Mutating a nanobody against the putative N-acetyltransferase YsnE

The target was YsnE: MSITIALEPPRQEGVLRLLDMSDTYAQSLYPPESNHLVEVSTLEKPTVNFFVARNDSAIVGCCALVEVGDGTAEIKRMFVDPAARGLKVASKLMNALEAAAAEKKLRAVRLETGIYQPEAIALYRKYGYVEIEPFGGYLPDPLSLFMEKRLS

The starting nanobody, numbered sequentially and not by an antibody scheme: QVQLQESGGGLVQAGGSLRLSCAASGNIPSNNFMGWYRQAPGKEREFVASINSNRRPFYADSVKGRFTISRDNAKNTVYLQMNSLKPEDTAVYYCAVEQPVSPRPYRWEVYWGQGTQVTVSS

Predicted starting complex, target first:
């Protein structure tokens, strides 16, 4: 009766529900040009480590560690079912994601998040992520915050 | 600011059917998720089914093919048709409305019904 985290395929009904909720939320907050949503088919690529959180059998959260190929990776699609609050799901997902990043000897983990998501920003700051300039193919956007944690 | 009124629970023999209803009132934005969670004795509350405002349904693996969720957007009411019921479906079923809160910084709101008992005897 505990939260378990594992690598799982993203194309599962429980995951698709969470992605639909996350997309609905992002689309209500940001114009399309400021949304950096990742399609399910992209999450199925071999460079994506997709983590699923379960409470017993029920999927209650997810996130992806997307390897870039230069020794870094990006966090994408972090979302926890709002009805599963108080079970520390987001922290457990972060722990699993960072353990995988360390095992893969990645030198840094990066992310983009919207400025209107203070709970997500607070979580990343708690885990030692700091604000950086836009990275990779991202352009500057006043609605976006870019963050990094160096592992080495 | 959202109130939920559930109905339709009861005692049924294995293989039987029940239909749950939940009417929502109050401040309900157009983008929401209405659904059902259940809690059996000694277990955490678990997801059963939900349906978004465009009526796309989502099911837990344990109920897919046996349960059907639907909603009436004009009445803000969600329904759960439960067929081929099994003893392991025995639980308190809670209606839930999950909705993003805009224009505020920034969270989801989750509203719960009082729960309705479903008991499936073997």
């Amino acid at each position: 009766m505990s939260i378990t985290i594992a690598l799982e395929p993203p194309r599962q009904e429980g995951v698709l529900r969470l992605l639909d909720m996350s997309d609905t939320y992002a689309q209500s907050l940001y114009p399309p040009e400021s949304n950096h949503l990742v399609e399910v088919s992209t999450l199925e690529k071999p460079t994506v480590n997709f983590f699923v959180a379960r409470n017993d059998s029920a999927i209650v959260g997810c996130c992806a560690l997307v390897e870039v190929g230069d020794g870094t990776a990006e966090i994408k699609r972090m979302f926890v079912d709002p009805a599963a609050r108080g079970l520390k799901v987001a922290s457990k997902l972060m722990n699993a994601l960072e353990a995988a990043a360390a095992e893969k000897k990645l030198r840094a983990v990066r992310l983009e998040t919207g400025i209107y998501q203070p709970e997500a920003i607070a979580l990343y700051r708690k885990y030692g992520y700091v604000e950086i300039e836009p990275f990779g193919g991202y352009l500057p956007d006043p609605l976006s915050l870019f963050m990094e944690k160096r592992l080495s | 600011q959202v109130q939920l009124q559930e109905s339709g629970g009861g005692l049924v023999q294995a293989g039987g059917s029940l239909r749950l209803s939940c009417a929502a009132s109050g401040n309900i934005p157009s983008n929401n998720f209405m659904g059902w969670y259940r809690q059996a004795p000694g277990k955490e509350r678990e997801f059963v089914a939900s349906i978004n405002s465009n009526r796309r349904p989502f099911y837990a693996d344990s109920v897919k093919g046996r349960f059907t969720i639907s909603r009436d957007n004009a009445k803000n009411t969600v329904y759960l048709q439960m067929n081929s019921l099994k003893p392991e479906d025995t639980a308190v079923y809670y209606c839930a409305v999950e909705q993003p809160v805009s224009p505020r910084p920034y969270r989801w709101e989750v509203y719960w019904g009082q729960g309705t008992q479903v008991t499936v005897s073997s």

The site ran along a helical stretch of YsnE, from charged Glu13, Arg17 and Asp20 to the more hydrophobic Met21, Tyr25 and Leu29. It also took in the loop from Phe79 to Arg85 and a patch at Tyr116 and Pro118. The nanobody met this surface with its CDR loops and its framework.

All structures and effects described here were computed, and none was measured in an experiment. Each round mutated the template, meaning the best design up to then, and was judged against it. Mutated residues belong to the nanobody, and the partners they touched belong to YsnE.

Round 1 combined F33I, S50D, F58W and R107L. Phe33 in CDR1 had rested on target Asp20, Met21 and Thr24, and Phe58 in CDR2 on Glu13, Leu16, Arg17 and Asp20, while Ser50 and Arg107 only grazed the target. Predicted affinity fell sharply, and the model could not place the nanobody reliably. Reshaping both rings that lay on the helix may have spoiled the fit, but no mutation could be singled out.

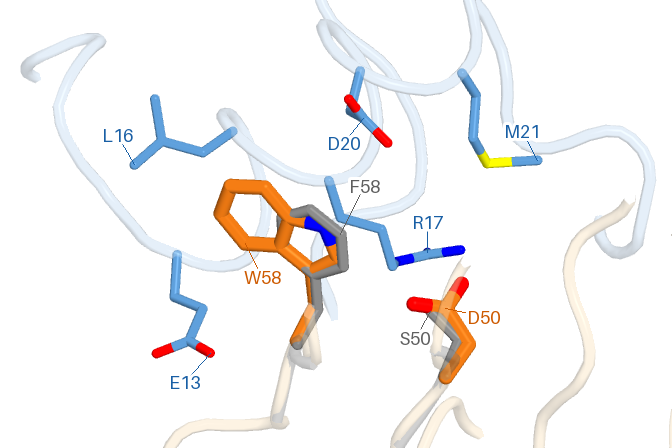
F58W and S50D laid onto the template's pose near target Glu13, Leu16, Arg17, Asp20 and Met21, with old side chains gray, new ones orange and target residues blue. Dashes in these pictures mark polar contacts in a single prediction; the text follows the consensus of the predictions, so the two can differ.

Round 2 tried N52L, replacing a CDR2 asparagine that hydrogen-bonded to target Asp20. The mutation was predicted to be very harmful, and no dependable complex emerged. Leucine is close to asparagine in size but its side chain cannot donate a hydrogen bond, so it probably left the carboxylate facing a greasy group.

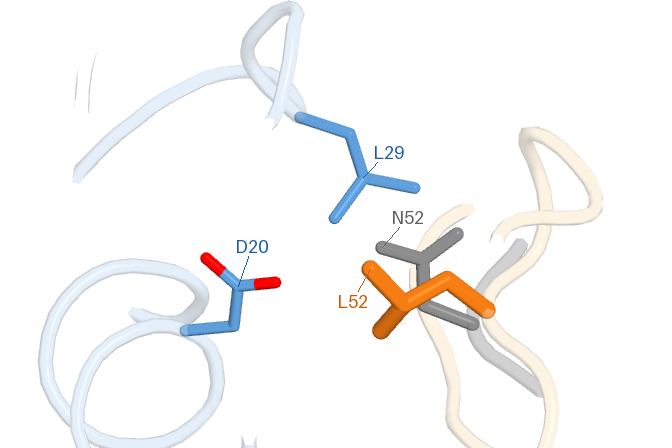
N52L with target Asp20 and Leu29.

Round 3 made Y106F and W108F in CDR3. Tyr106 had touched target Tyr25, Leu29, Tyr116 and Pro118. Trp108 had sat among Met21, Tyr25, Phe79 and Pro82, with a backbone hydrogen bond to Arg85. By the model, this variant was far less likely to bind, and its position was uncertain. A smaller ring may have underfilled the tryptophan's site, although W108F was never tested alone.

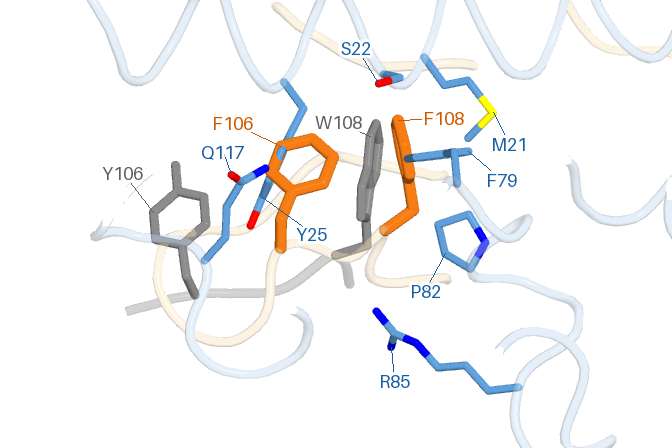
Y106F and W108F laid onto the template's pose, with target Met21, Tyr25, Phe79, Pro82 and Arg85.

In round 4, Y106S removed the ring that lay against target Tyr25, Leu29, Tyr116 and Pro118. Predicted affinity rose, and the variant became the template. Ser106 still touched Tyr25 and Leu29 and made a backbone hydrogen bond to Tyr25, while nanobody Arg104 settled against target Tyr116. The smaller residue perhaps let CDR3 sit differently, with a neighbor taking over part of the ring's work.

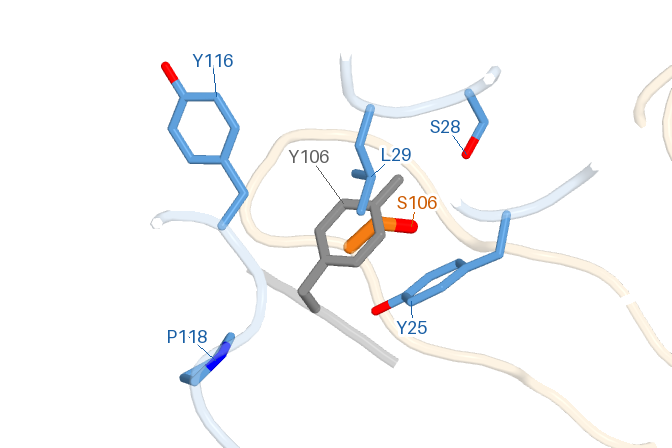
Y106S with target Tyr25, Ser28, Leu29, Tyr116 and Pro118.

Round 5 paired Y59F with E98I. Tyr59 in CDR2 had bonded through its backbone to target Glu13. Glu98 in CDR3 had touched Met21 and hydrogen-bonded to the backbone of Ala83, but lay close to the similarly charged Asp81. The pair was predicted to be helpful, and both were carried forward. Phe59 kept the backbone bond, Ile98 lay against Met21 and Pro82, and nanobody Ser106 lost contact with target Leu29. Trading charge repulsion for hydrophobic contact at position 98 was the likeliest explanation, though a contribution from Y59F could not be excluded.

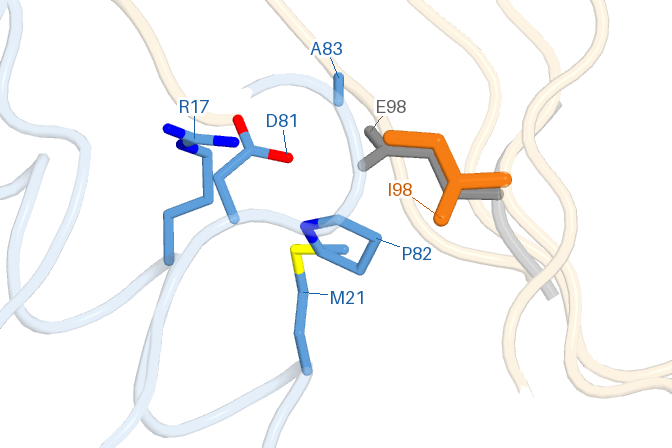
E98I with target Arg17, Met21, Asp81, Pro82 and Ala83.

Round 6 introduced R107G and E109W in CDR3. Arg107 now had a backbone hydrogen bond to target Tyr25, and Glu109 had no lasting partner. Predicted affinity dropped steeply, leaving no trustworthy structure. The earlier contacts did not explain the loss, though both mutations flanked nanobody Trp108 and might have unsettled it.

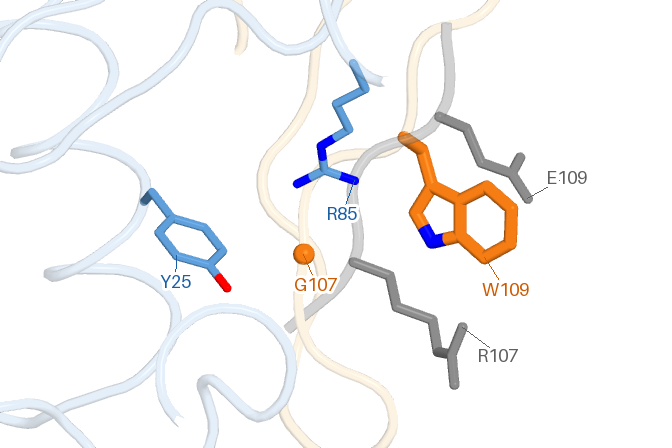
R107G and E109W with target Tyr25 and Arg85.

Round 7 was the reversion S106Y. In this template, the serine leaned on target Tyr25 and hydrogen-bonded to the backbone of Tyr116. The change was predicted to be harmless but brought no gain, so Ser106 stayed. The tyrosine made a backbone bond to Tyr25 and lay on Tyr116, which nanobody Arg104 no longer touched. In this background, the two arrangements seemed to be roughly equivalent.

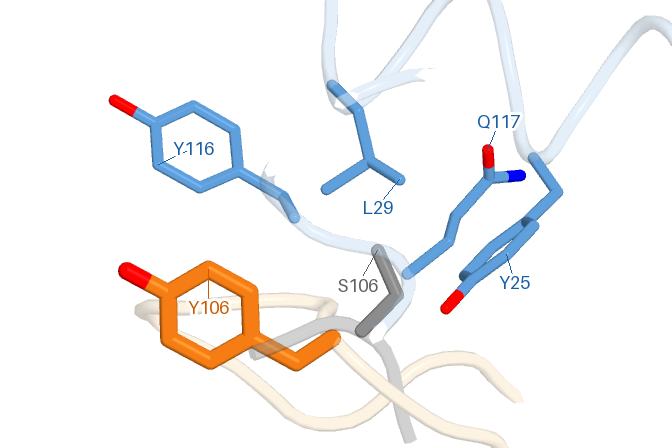
S106Y with target Tyr25, Leu29, Tyr116 and Gln117.

Round 8 brought together F58K, S102L, S106Y and V110Y. Phe58 had covered target Leu16, Arg17 and Asp20, and Ser102 had a backbone bond to Tyr25. Ser106 had bridged Tyr25 and Tyr116, and Val110 had rested on Pro82 and Ala83. The model found the variant much less likely to bind and gave it no reliable placement. Lysine beside target Arg17 could have been repelled, and tyrosine could have crowded the valine's site.

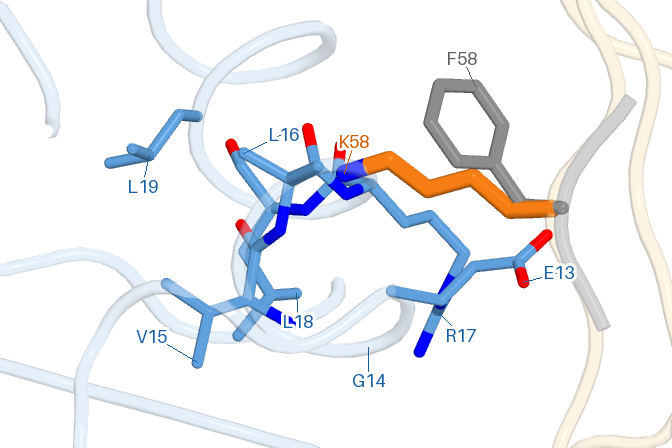
F58K laid onto the template's pose beside target residues Glu13 through Leu19.

Round 9 made F58L, F59L, R104H and V110T. Phe58 had lain on the helix around target Arg17, Phe59 had bonded to Glu13, Arg104 had touched Tyr116, and Val110 had met Pro82 and Ala83. Together they were predicted to be severely harmful. No credible complex was available to inspect, but poorer hydrophobic contact at positions 58 and 110 was a plausible cause.

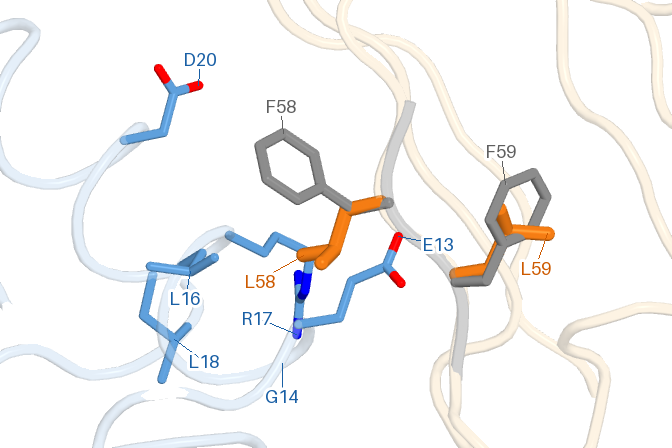
F58L and F59L laid onto the template's pose, with target Glu13, Leu16, Arg17 and Asp20.

Round 10 tested F33T and F58L, replacing the rings that together covered target Leu16, Arg17, Asp20 and Met21. A large fall in predicted affinity followed, and the binding mode was left undefined. The smaller side chains probably covered the helix less well, though their separate effects were unknown.

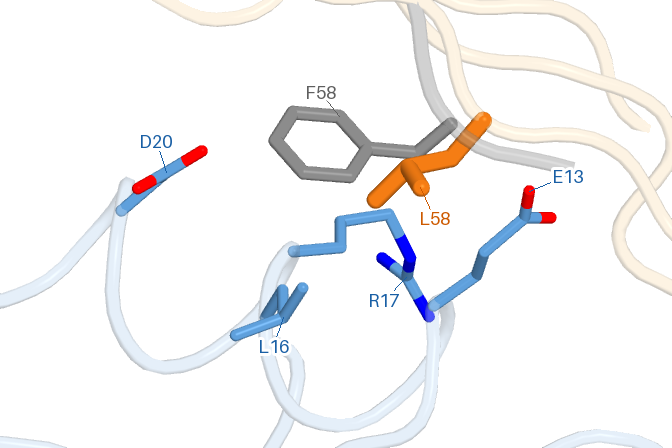
F58L with target Glu13, Leu16, Arg17 and Asp20.

In round 11, I98Y changed the residue lying against target Met21 and Pro82. This alone made binding far less likely, by the model. Tyr98 reached the same partners, but nanobody Val110 lost target Ala83, and nanobody Arg107 came near the positive charge of target Arg85. The ring was probably too bulky for this spot and displaced the rest of CDR3.

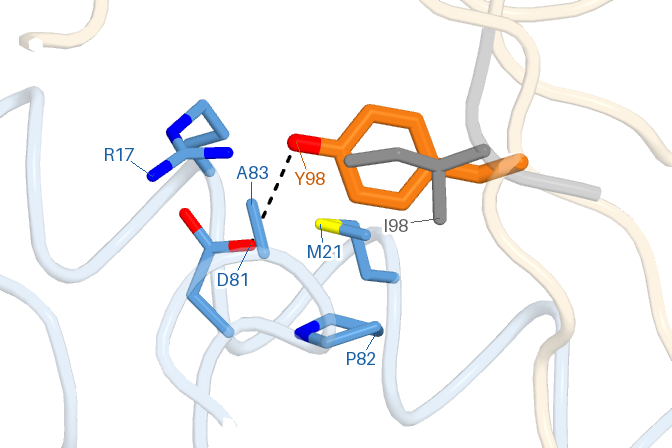
I98Y with target Arg17, Met21, Asp81, Pro82 and Ala83.

Round 12 combined N31G, F33G, R56Q and P105A. Asn31 and Arg56 had only brushed target Thr24 and Leu16, respectively, whereas Phe33 had pressed on Asp20 and Met21, and Pro105 on Pro118. The set was predicted to be very harmful, and the model settled on no clear complex. Besides removing contact surface, adding glycines and losing a proline may have loosened the loops.

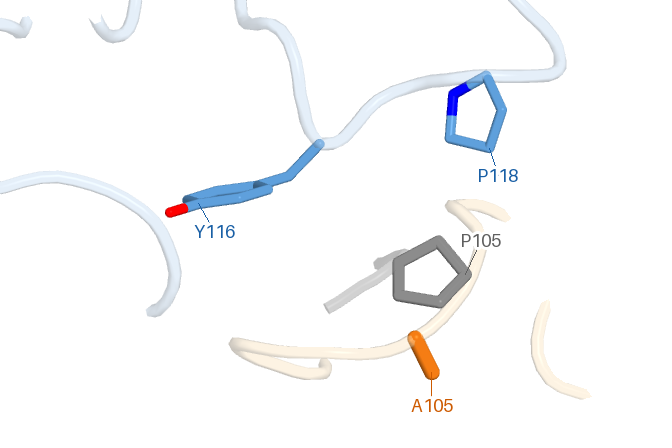
P105A with target Tyr116 and Pro118.

Round 13 tried N31D and R104K, where the old residues had skimmed target Thr24 and leaned on Tyr116, respectively. Predicted affinity fell a long way. Asp31 lay against Thr24 and Lys104 still reached Tyr116, but nanobody Ser106 lost its contact with target Tyr25 and its backbone-to-backbone bond with Tyr116. Nanobody Arg107 gained a salt bridge to target Glu119 while approaching Arg85. The damage may therefore have come indirectly, through a shift in CDR3.

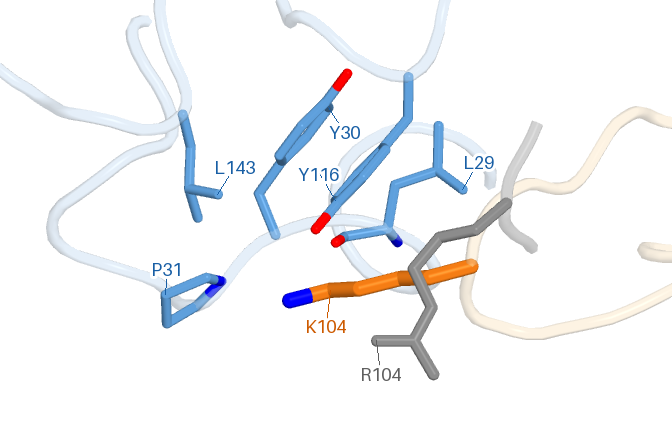
R104K with target Leu29, Tyr30, Pro31, Tyr116 and Leu143.

Round 14 made R107K, at a residue whose backbone bonded to target Tyr25. Predicted affinity was essentially unchanged, and the template was retained. Lys107 made only glancing contact with Tyr25, suggesting that little depended on the arginine in particular.

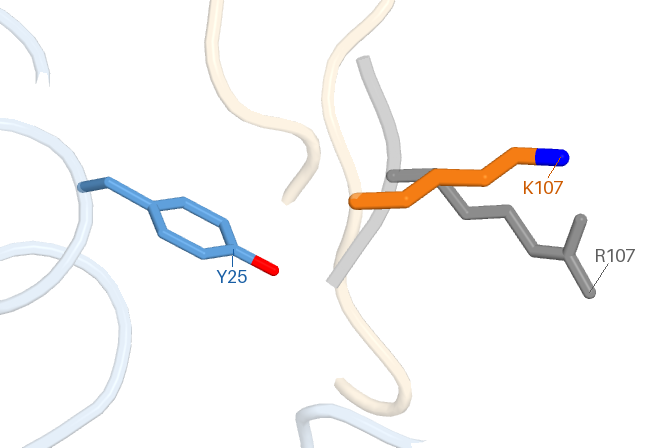
R107K with target Tyr25.

Round 15 placed N52G and R56Y in CDR2. Asn52 had hydrogen-bonded to target Asp20, and Arg56 had just reached Leu16. The variant was less likely to bind, by the model. Neither new residue held a steady contact, and nanobody Phe33 slipped off Asp20, although nanobody Ser106 regained target Leu29. As with N52L, leaving Asp20 without its polar partner probably contributed.

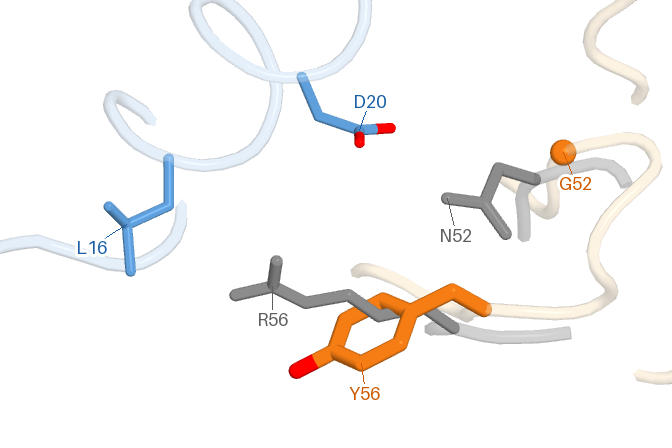
N52G and R56Y with target Leu16 and Asp20.

Round 16 combined F33Y, R104L, S106Y and R107G. Phe33 had rested on target Asp20 and Met21, Arg104 on Tyr116, and Ser106 between Tyr25 and Tyr116, while Arg107 had its backbone bond to Tyr25. The set was predicted to be helpful, and all of it entered the template.

Tyr33 kept the ring's contacts and added hydrogen bonds to target Asp20 and Thr24 and to the backbone of Asp20 and Met21. Leu104 had no stable partner, but Tyr106 covered Leu29, Tyr116 and Pro118, and Gly107 preserved the bond to Tyr25. In the nanobody framework, Tyr37 closed against target Asp81, and Lys43 formed a salt bridge with target Asp56. The new hydroxyl at position 33 was an attractive explanation, though no variant isolated it. The result also showed that R107G, part of the rejected pair in round 6, was acceptable in another setting.

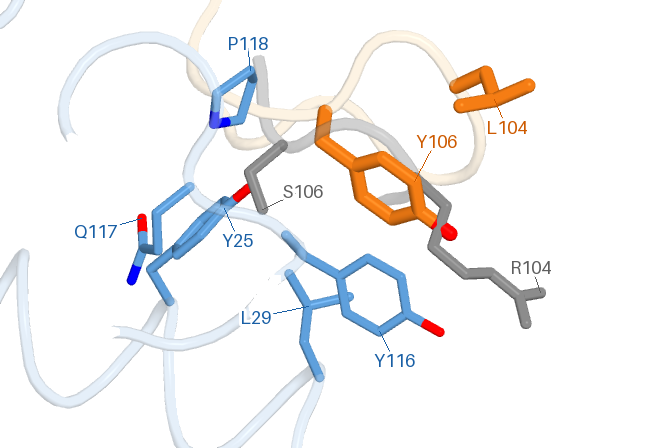
S106Y and R104L with target Tyr25, Leu29, Tyr116, Gln117 and Pro118.

Round 17 paired F58N with P100S. Phe58 had spanned target Leu16, Arg17 and Asp20, and Pro100 in CDR3 had sat against Tyr25. Predicted affinity fell heavily. Asn58 touched only Arg17, and Ser100 scarcely reached Tyr25. The bonds from nanobody Asn52 to target Asp20 and from nanobody Phe59 to target Glu13 disappeared, and nanobody Tyr106 left target Pro118. The two replaced residues may have helped hold their neighbors in position.

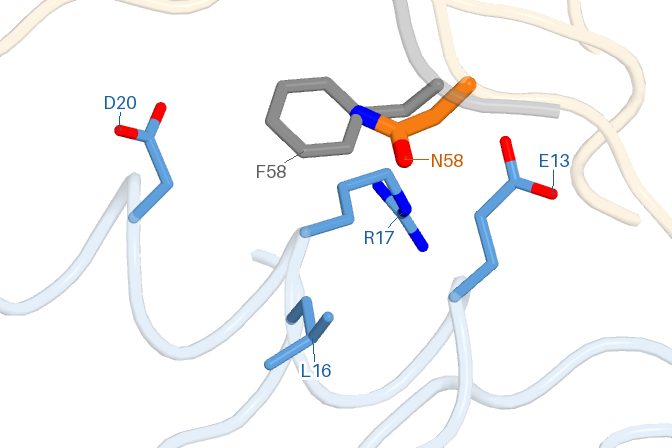
F58N with target Glu13, Leu16, Arg17 and Asp20.

The best design overall came from round 16. It carried F33Y, Y59F, E98I, R104L and R107G, with position 106 back at its original tyrosine. By the model it was far more likely to bind than the starting nanobody, and its interface was predicted with confidence.

The final sequence: QVQLQESGGGLVQAGGSLRLSCAASGNIPSNNYMGWYRQAPGKEREFVASINSNRRPFFADSVKGRFTISRDNAKNTVYLQMNSLKPEDTAVYYCAVIQPVSPLPYGWEVYWGQGTQVTVSS

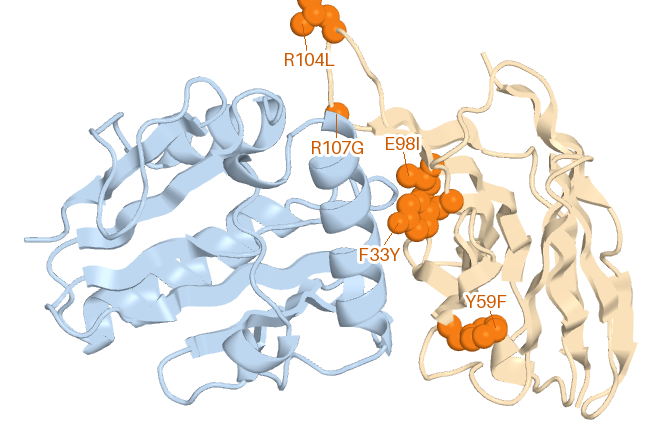
The whole final complex, with YsnE pale blue, the nanobody pale orange and the side chains that differ from the start as orange spheres.

Along the YsnE helix, the predictions favored aromatic cover combined with polar partners for Asp20. On the nanobody, that meant tyrosine at 33, asparagine at 52 and phenylalanine at 58. Every variant that replaced Phe58 or removed the ring at 33 fared much worse, though each carried other mutations. Around target Met21, Tyr25, Pro82 and Ala83, the favored design offered a medium-sized hydrophobic residue, Ile98, along with Pro100, Trp108 and Val110. There was more freedom at nanobody position 106, which took serine or tyrosine, and at 107, which took arginine, lysine or, in the final combination, glycine.

The predictions argued most directly against leucine at nanobody position 52 and a bulky ring at 98. More tentatively, they discouraged shrinking Trp108, placing an acid beside target Asp81, or bringing positive charge near target Arg17 or Arg85.